Student: Here is the target, the CRISPR-associated endoribonuclease Cas2 from Euryarchaeota: MPSKFVLIAYDITDNSLRNRLVDVLFYFNLQRVQYSVFLGYISETHLNHMVEQIYDDFEHEDVKILIVEICKGCFKNIRSINYDIPKEERKHLVV

And here is the starting design, an 84-residue minibinder: MLEFVDKLSPLEAAFLLAEILIEAGRRSARAFRRLEAAREAGASEEEVERRARRIREPWRQKRQIMERIAERKGLKARFIEPKN

Modelled complex:
Amino acid sequence: MPSKFVLIAYDITDNSLRNRLVDVLFYFNLQRVQYSVFLGYISETHLNHMVEQIYDDFEHEDVKILIVEICKGCFKNIRSINYDIPKEERKHLVV
Amino acid sequence: MLEFVDKLSPLEAAFLLAEILIEAGRRSARAFRRLEAAREAGASEEEVERRARRIREPWRQKRQIMERIAERKGLKARFIEPKN
């Protein structure tokens, strides 16, 4: 089961909303490395659950949340696409 | 002028995105606090709305820059933000 390395950053001024997000990130075993930045390893299944929960809990709130995946598989896919796809279409590689 | 991004590791690029998000949010919050003070001091609703639009426009530009950085570095980035 491939794990993914993920970084979450946010800009949330409301204390209650911020604490709710922080609780979710701790629940998924991410480590706080700055006041508004978490990172850690997470399985694809758990990442999908976490992303869905954050979306459901915060999509209508006055928050900004960034979730960045860093994985070896994404690198391999880019290389394969570079060999097989015209170079002007590379912007669709970010999903 | 994103050539400097090519020299960053994927993790360094992810921290750059985080820094852009956090700094843009702090600048926006400061600008809105100043705008609210101007409203309390008597600025018209028309002037307040015009200035509010100017504060929101730079965020869209920052979001586009962040997306370009993520695409250039092969990072999968998701943004959750207010829809209006």
């Amino acid at each position: 089961m491939p794990s993914k390395f993920v970084l979450i950053a946010y800009d949330i001024t409301d204390n209650s909303l911020r604490n709710r997000l922080v609780d979710v990130l701790f629940y998924f075993n991410l480590q706080r490395v700055q006041y508004s930045v978490f990172l850690g390893y997470i399985s694809e299944t758990h990442l999908n659950h976490m992303v869905e929960q954050i979306y459901d809990d915060f999509e209508h709130e006055d928050v900004k949340i960034l979730i960045v995946e860093i994985c070896k598989g994404c690198f391999k896919n880019i290389r394969s696409i570079n060999y097989d796809i015209p170079k002007e279409e590379r912007k669709h590689l970010v999903v | 002028m994103l050539e400097f991004v090519d020299k960053l590791s994927p993790l360094e690029a992810a921290f750059l995105l985080a820094e852009i998000l956090i700094e843009a949010g702090r600048r926006s919050a400061r600008a809105f606090r100043r705008l609210e003070a101007a409203r309390e001091a008597g600025a018209s609703e028309e002037e307040v709305e015009r200035r509010a639009r100017r504060i929101r426009e730079p965020w869209r530009q920052k979001r586009q820059i962040m997306e370009r950085i993520a695409e250039r570095k092969g990072l999968k980035a998701r943004f959750i933000e207010p829809k209006n």

How does it sit?

Tutor: The structures and changes in binding are all computed, not measured. A binder strand pairs with a target strand, with backbone hydrogen bonds from Lys76, Arg78 and Ile80 to target Glu69, Ile67 and Ile65. The binder's second helix lies across the target's sheet, setting Ala14, Phe15 and Leu21 against largely hydrophobic residues.

Student: In the binder, take methionine in place of Leu11 and lysine in place of Pro82: gain, loss, or wash?

Tutor: A predicted gain, making this the running best. Leu11 only grazes target Phe5 and Ile70, whereas the longer methionine packs against both, plus Phe75 and Ile81. Position 82 moves from target Asp62 to His60 and Glu61. Either replacement could be responsible.

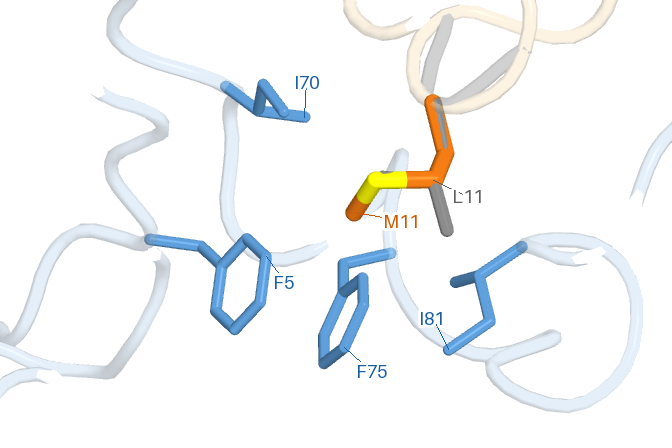
Methionine (orange) in place of Leu11 (gray), with target Phe5, Ile70, Phe75 and Ile81 (blue). The close-ups each come from a single predicted structure, whose polar contacts are dashed; only those that persist from model to model count as bonds in the text.

Student: What do phenylalanine in place of Leu16 and tryptophan in place of Ile22 do to affinity?

Tutor: They lower predicted affinity. Phenylalanine settles against target Leu93, but tryptophan loosens isoleucine's contact with target Ser36, perhaps because its ring fits poorly there.

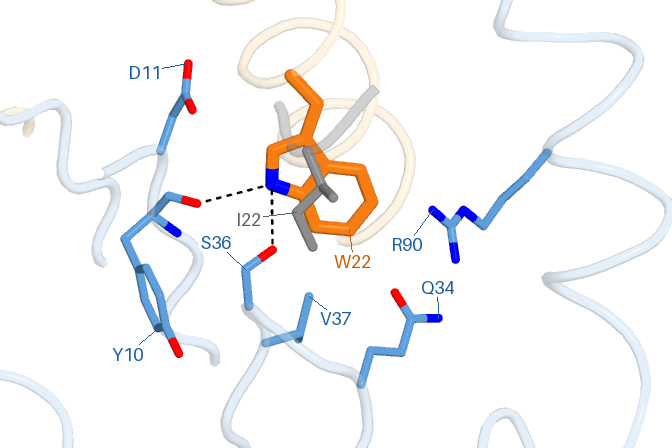
Tryptophan in place of Ile22, with target Tyr10, Asp11 and Ser36.

Student: Is glutamate in place of Leu17, with arginine in place of Lys76, worth pursuing?

Tutor: No, predicted binding is far worse, with no reliable pose. Leu17 lies near target Leu66 and Val68, where burying a charge may be costly, but the Lys76 salt bridge to target Glu69 could also be disturbed.

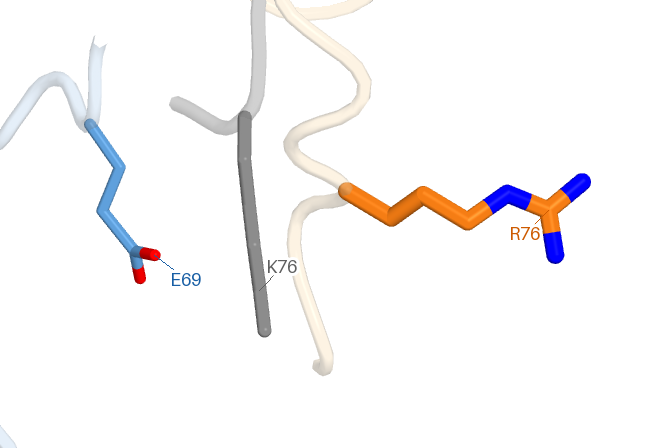
Arginine in place of Lys76, overlaid on the earlier pose, with target Glu69.

Student: How would you categorise leucine in place of Ile22 with methionine in place of Glu23?

Tutor: Affinity-reducing, as modelled. Leucine only brushes target Ser36, and methionine loses glutamate's contact with target Val94. Position 22 may prefer isoleucine's shape, though no trial isolates that.

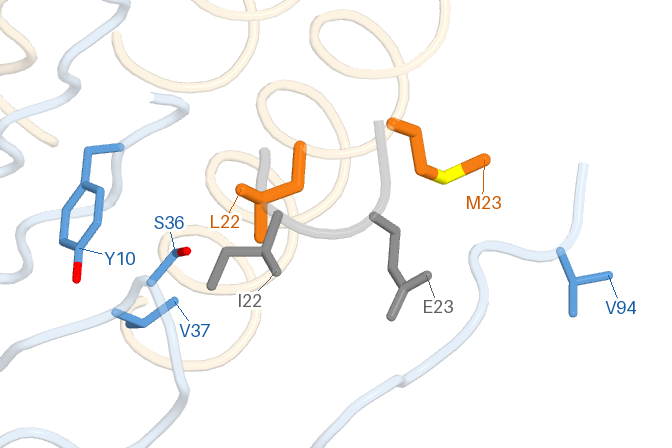
Leucine in place of Ile22 and methionine in place of Glu23, with target Ser36 and Val94.

Student: True or false: leucine in place of Ala77, with valine in place of Ile80, binds less tightly than the running best.

Tutor: False; predicted binding is roughly equal, so neither is kept. Leucine fits closer to target Leu66 and Val68, and valine retains the backbone bond to target Ile65, but binder Lys76 loses its salt bridge.

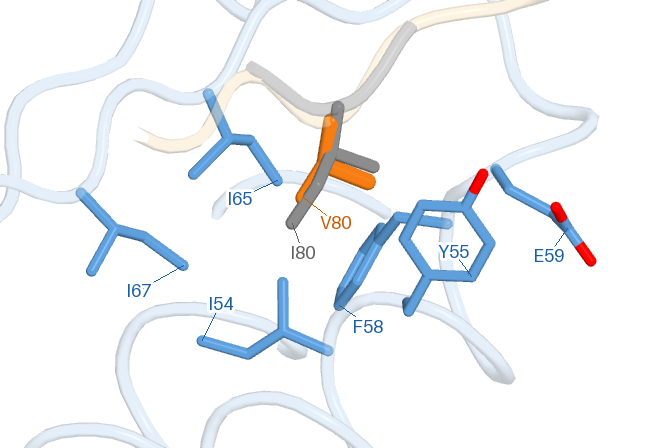
Valine in place of Ile80, with target Ile54, Tyr55, Phe58 and Ile65.

Student: Tyrosine in place of Ala18 and methionine in place of Lys62: gain, loss, or wash?

Tutor: A large predicted loss. Tyrosine presses on target Ala9 and Val37, possibly crowding a space that suits alanine. Methionine cannot make lysine's hydrogen bonds to the target backbone at Leu93 and Val95.

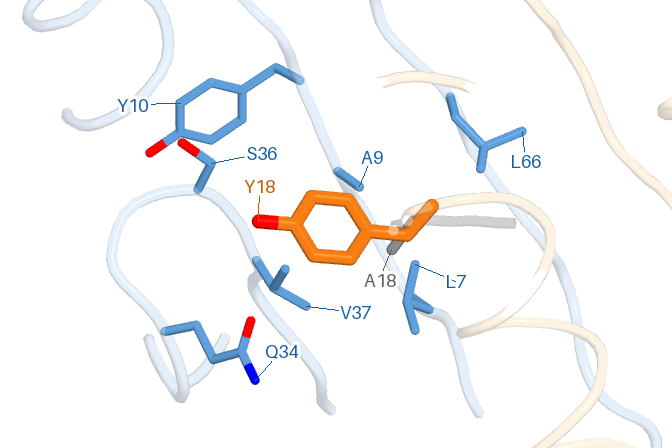
Tyrosine in place of Ala18, with target Ala9 and Val37.

Student: What happens to affinity with aspartate in place of Glu19 and asparagine in place of Lys76?

Tutor: It is predicted to fall. The shorter aspartate loses the salt bridge to target Arg90. Asparagine hydrogen-bonds to target Glu69 but lacks the charge for a salt bridge.

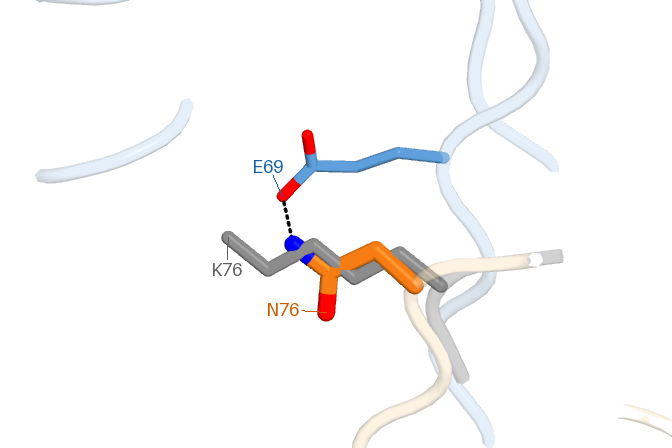
Asparagine in place of Lys76, with target Glu69.

Student: Is arginine in place of Lys62, with alanine in place of Phe79, worth following up?

Tutor: No, it is expected to bind far worse. Arginine misses lysine's bonds to the target backbone, and alanine removes the ring resting on target Leu66. Either loss could matter.

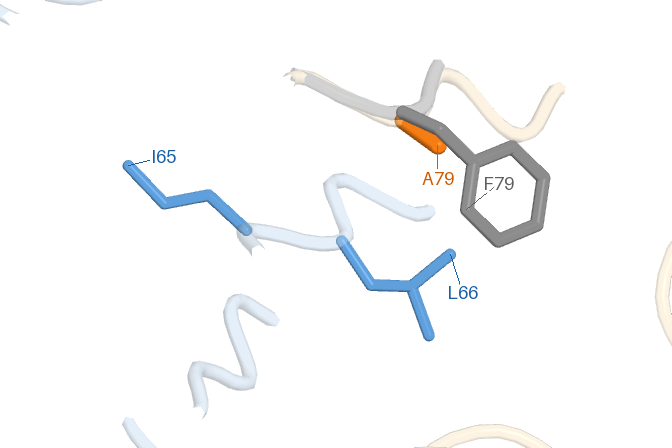
Alanine in place of Phe79, with target Ile65 and Leu66.

Student: Categorise valine in place of Phe15 with lysine in place of Leu21.

Tutor: Strongly affinity-reducing in the prediction, which gives no trustworthy pose. Phe15 covers target Leu7, Val33, Leu39 and Ile81, and Leu21 meets target Ala9 and Tyr10. Shrinking one and charging the other probably undermines this hydrophobic core.

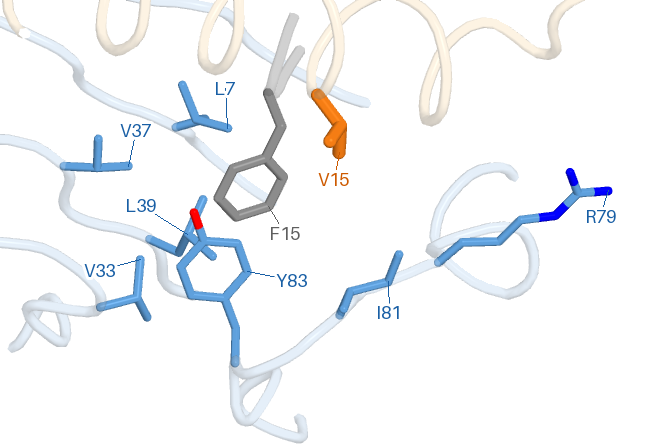
Valine in place of Phe15, with target Leu7, Val33 and Leu39.

Student: True or false: arginine in place of Glu12, with glutamine in place of Glu19, weakens binding.

Tutor: False; computed binding is about the same. Contact with target Tyr83 and the salt bridge to target Arg90 both disappear, suggesting that neither is essential.

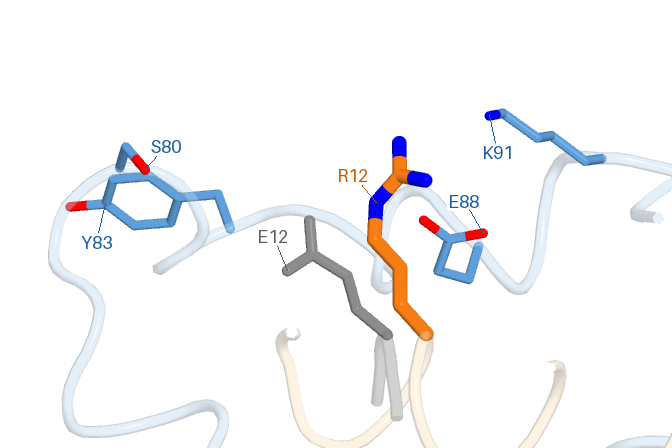
Arginine in place of Glu12, with target Tyr83 and Glu88.

Student: A quick check on isoleucine in place of Leu16 and tyrosine in place of Gly25: gain, loss, or wash?

Tutor: A large loss, as modelled. Position 16 gives up a faint contact with target Leu93. Tyrosine lies against target Asp11, where there may be little room for more than glycine.

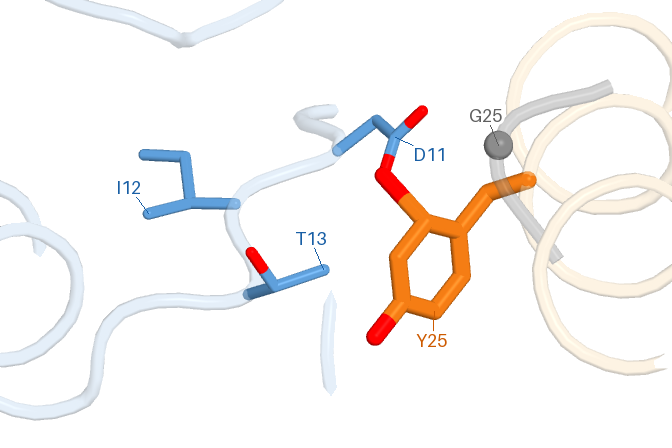
Tyrosine in place of Gly25, with target Asp11, Ile12 and Thr13.

Student: How do leucine in place of Glu12 and tryptophan in place of Arg78 affect affinity?

Tutor: Predicted affinity holds steady, though the pose shifts. Leucine loses target Tyr83. Tryptophan keeps the backbone bond and trades the salt bridge to target Glu69 for wider packing, reaching target Leu47, which may compensate.

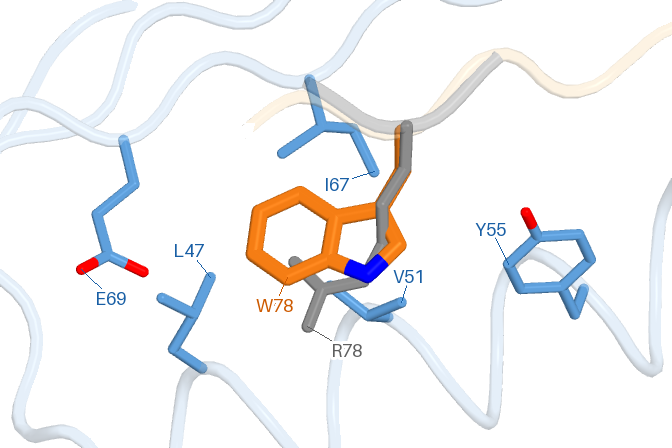
Tryptophan in place of Arg78, with target Leu47, Val51, Ile67 and Glu69.

Student: Is alanine in place of Pro10, with leucine in place of Ala77, worth pursuing?

Tutor: Not for binding, which is predicted to be unchanged. Leucine again adds packing against target Leu66 and Val68, while alanine loosens contact with target Cys74 and binder Lys76 loses its salt bridge.

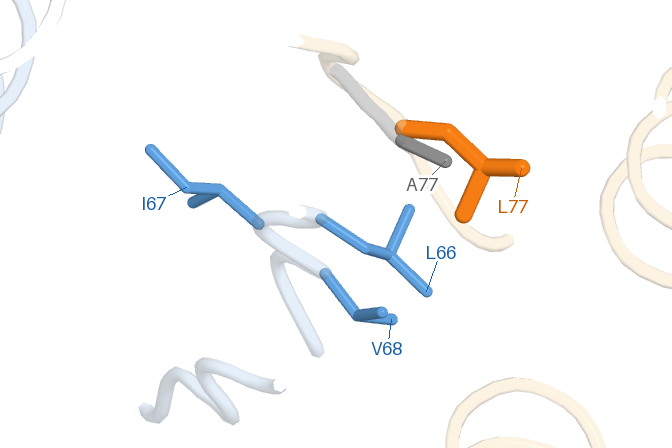
Leucine in place of Ala77, with target Leu66, Ile67 and Val68.

Student: Which category fits threonine in place of Glu23 with valine in place of Ile80?

Tutor: Affinity-neutral, by prediction. Threonine drops the contact with target Val94, which therefore looks dispensable. Valine exchanges target Ile54 for Phe58 and preserves the strand pairing.

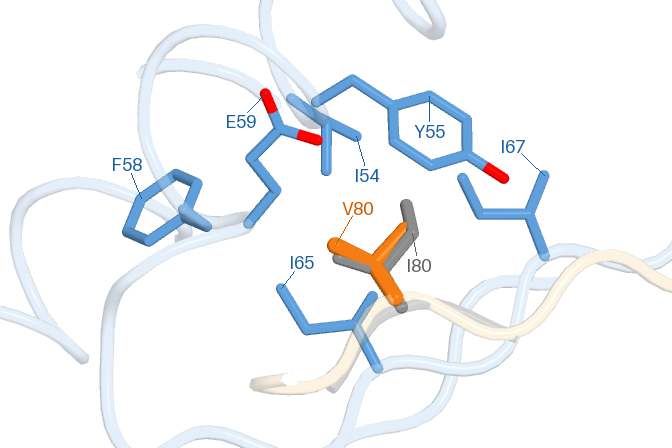
Valine in place of Ile80, with target Ile54, Tyr55 and Phe58.

Student: True or false: leucine in place of Ala77, with isoleucine in place of Arg78, binds less tightly than the running best.

Tutor: False; modelled binding is roughly equal. Leucine rests on target Leu66 and Val68 as before. Isoleucine keeps the backbone bond and adds contact with target Tyr55, perhaps offsetting the lost salt bridge to target Glu69.

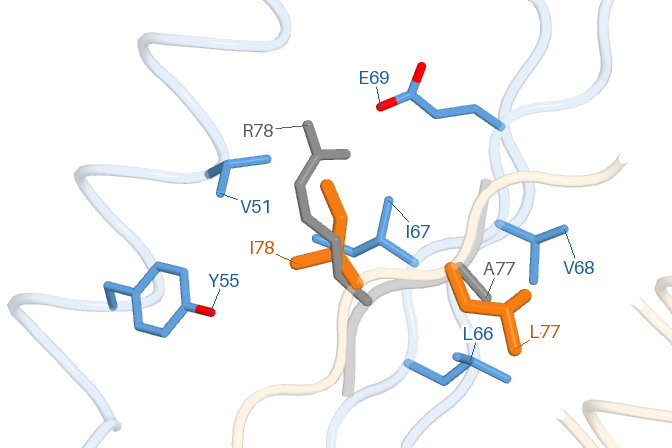
Isoleucine in place of Arg78 and leucine in place of Ala77, with target Val51, Tyr55, Leu66 and Val68.

Student: Phenylalanine in place of Leu21 and threonine in place of Glu23: gain, loss, or wash?

Tutor: A predicted gain, and both replacements join the running best. The ring keeps leucine's contacts with target Ala9 and Tyr10 and extends to Lys64, Ile65 and Leu66, while threonine again loses target Val94. Fuller coverage of the sheet is a plausible reason, though phenylalanine is not tested alone.

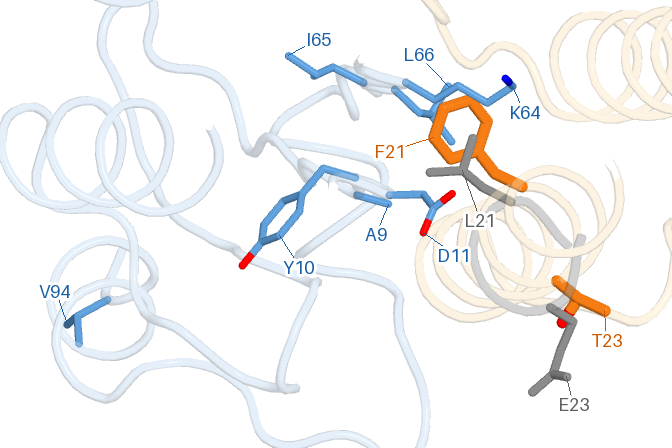
Phenylalanine in place of Leu21 and threonine in place of Glu23, with target Ala9, Tyr10, Lys64, Leu66 and Val94.

Student: What do leucine in place of Met11 and serine in place of Lys62 do to affinity?

Tutor: Nothing meaningful in the prediction. Leucine keeps target Phe5 and Leu39 but lets go of Ile70, Phe75, Ile78 and Ile81. Position 62, in the third helix, now has no stable target contact with either residue. The contacts don't explain why the lost packing costs so little.

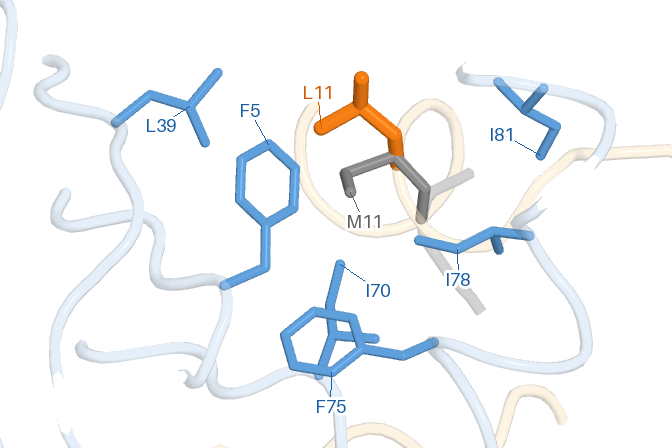
Leucine in place of Met11, with target Phe5, Leu39, Ile70 and Phe75.

Student: Is glutamate in place of Ala14, with leucine in place of Phe79, worth pursuing?

Tutor: No, predicted binding is far worse, and the pose is uncertain. Ala14 sits against target Ile70, a hydrophobic spot that probably suits a larger, charged residue poorly. Removing the Phe79 ring from target Leu66 may also contribute.

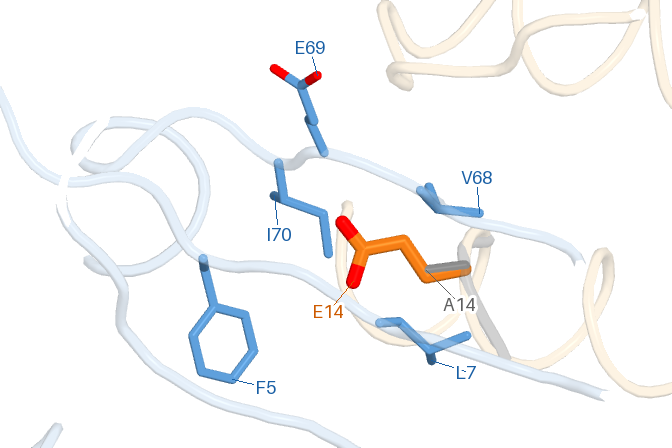
Glutamate in place of Ala14, overlaid on the earlier pose, with target Phe5, Leu7, Val68 and Ile70.

Student: Categorise valine in place of Ile80 with aspartate in place of Glu81.

Tutor: Affinity-neutral, as computed. Valine again preserves the backbone bond and swaps target Ile54 for Phe58. The shorter aspartate only skims target Lys64, which glutamate lies against.

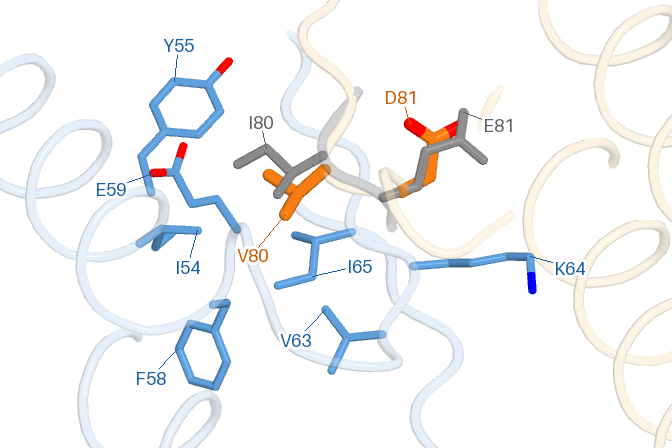
Valine in place of Ile80 and aspartate in place of Glu81, with target Tyr55, Phe58, Lys64 and Ile65.

Student: Which design comes out best overall?

Tutor: The one carrying Met11, Phe21, Thr23 and Lys82, predicted to bind far better than the start, with a confidently modelled interface: MLEFVDKLSPMEAAFLLAEIFITAGRRSARAFRRLEAAREAGASEEEVERRARRIREPWRQKRQIMERIAERKGLKARFIEKKN

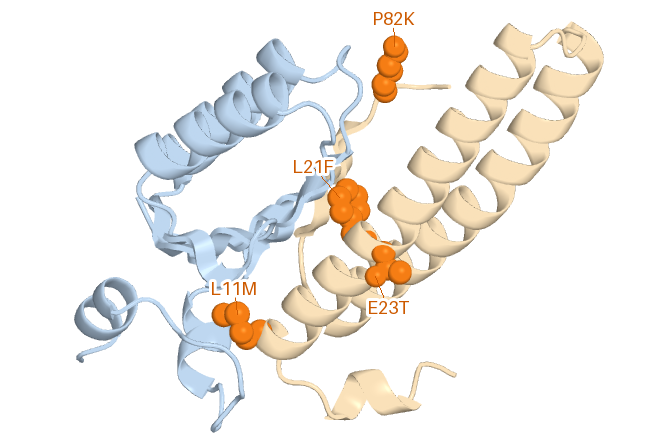
The final complex, with the target pale blue, the binder pale orange and side chains that differ from the start as orange spheres.

Student: What does this target want from a binder?

Tutor: The predictions favor a paired strand beside a helix with a hydrophobic face, although replacements come in pairs, so individual roles are inferred. On the binder strand, positions 76, 78 and 80 supply the backbone bonds. Lysine seems preferred at 76 and phenylalanine at 79, while 78 tolerates tryptophan or isoleucine and 80 accepts valine.

On the helix, they favor aromatic rings at 15 and 21, leucine at 17, isoleucine at 22, methionine or leucine at 11, and small residues at 14, 18 and 25. The glutamates at 12, 19 and 23 look replaceable, though not by just anything. Avoid charge at 14, 17 or 21, bulky rings at 18, 22 or 25, and smaller residues at 15 or 79.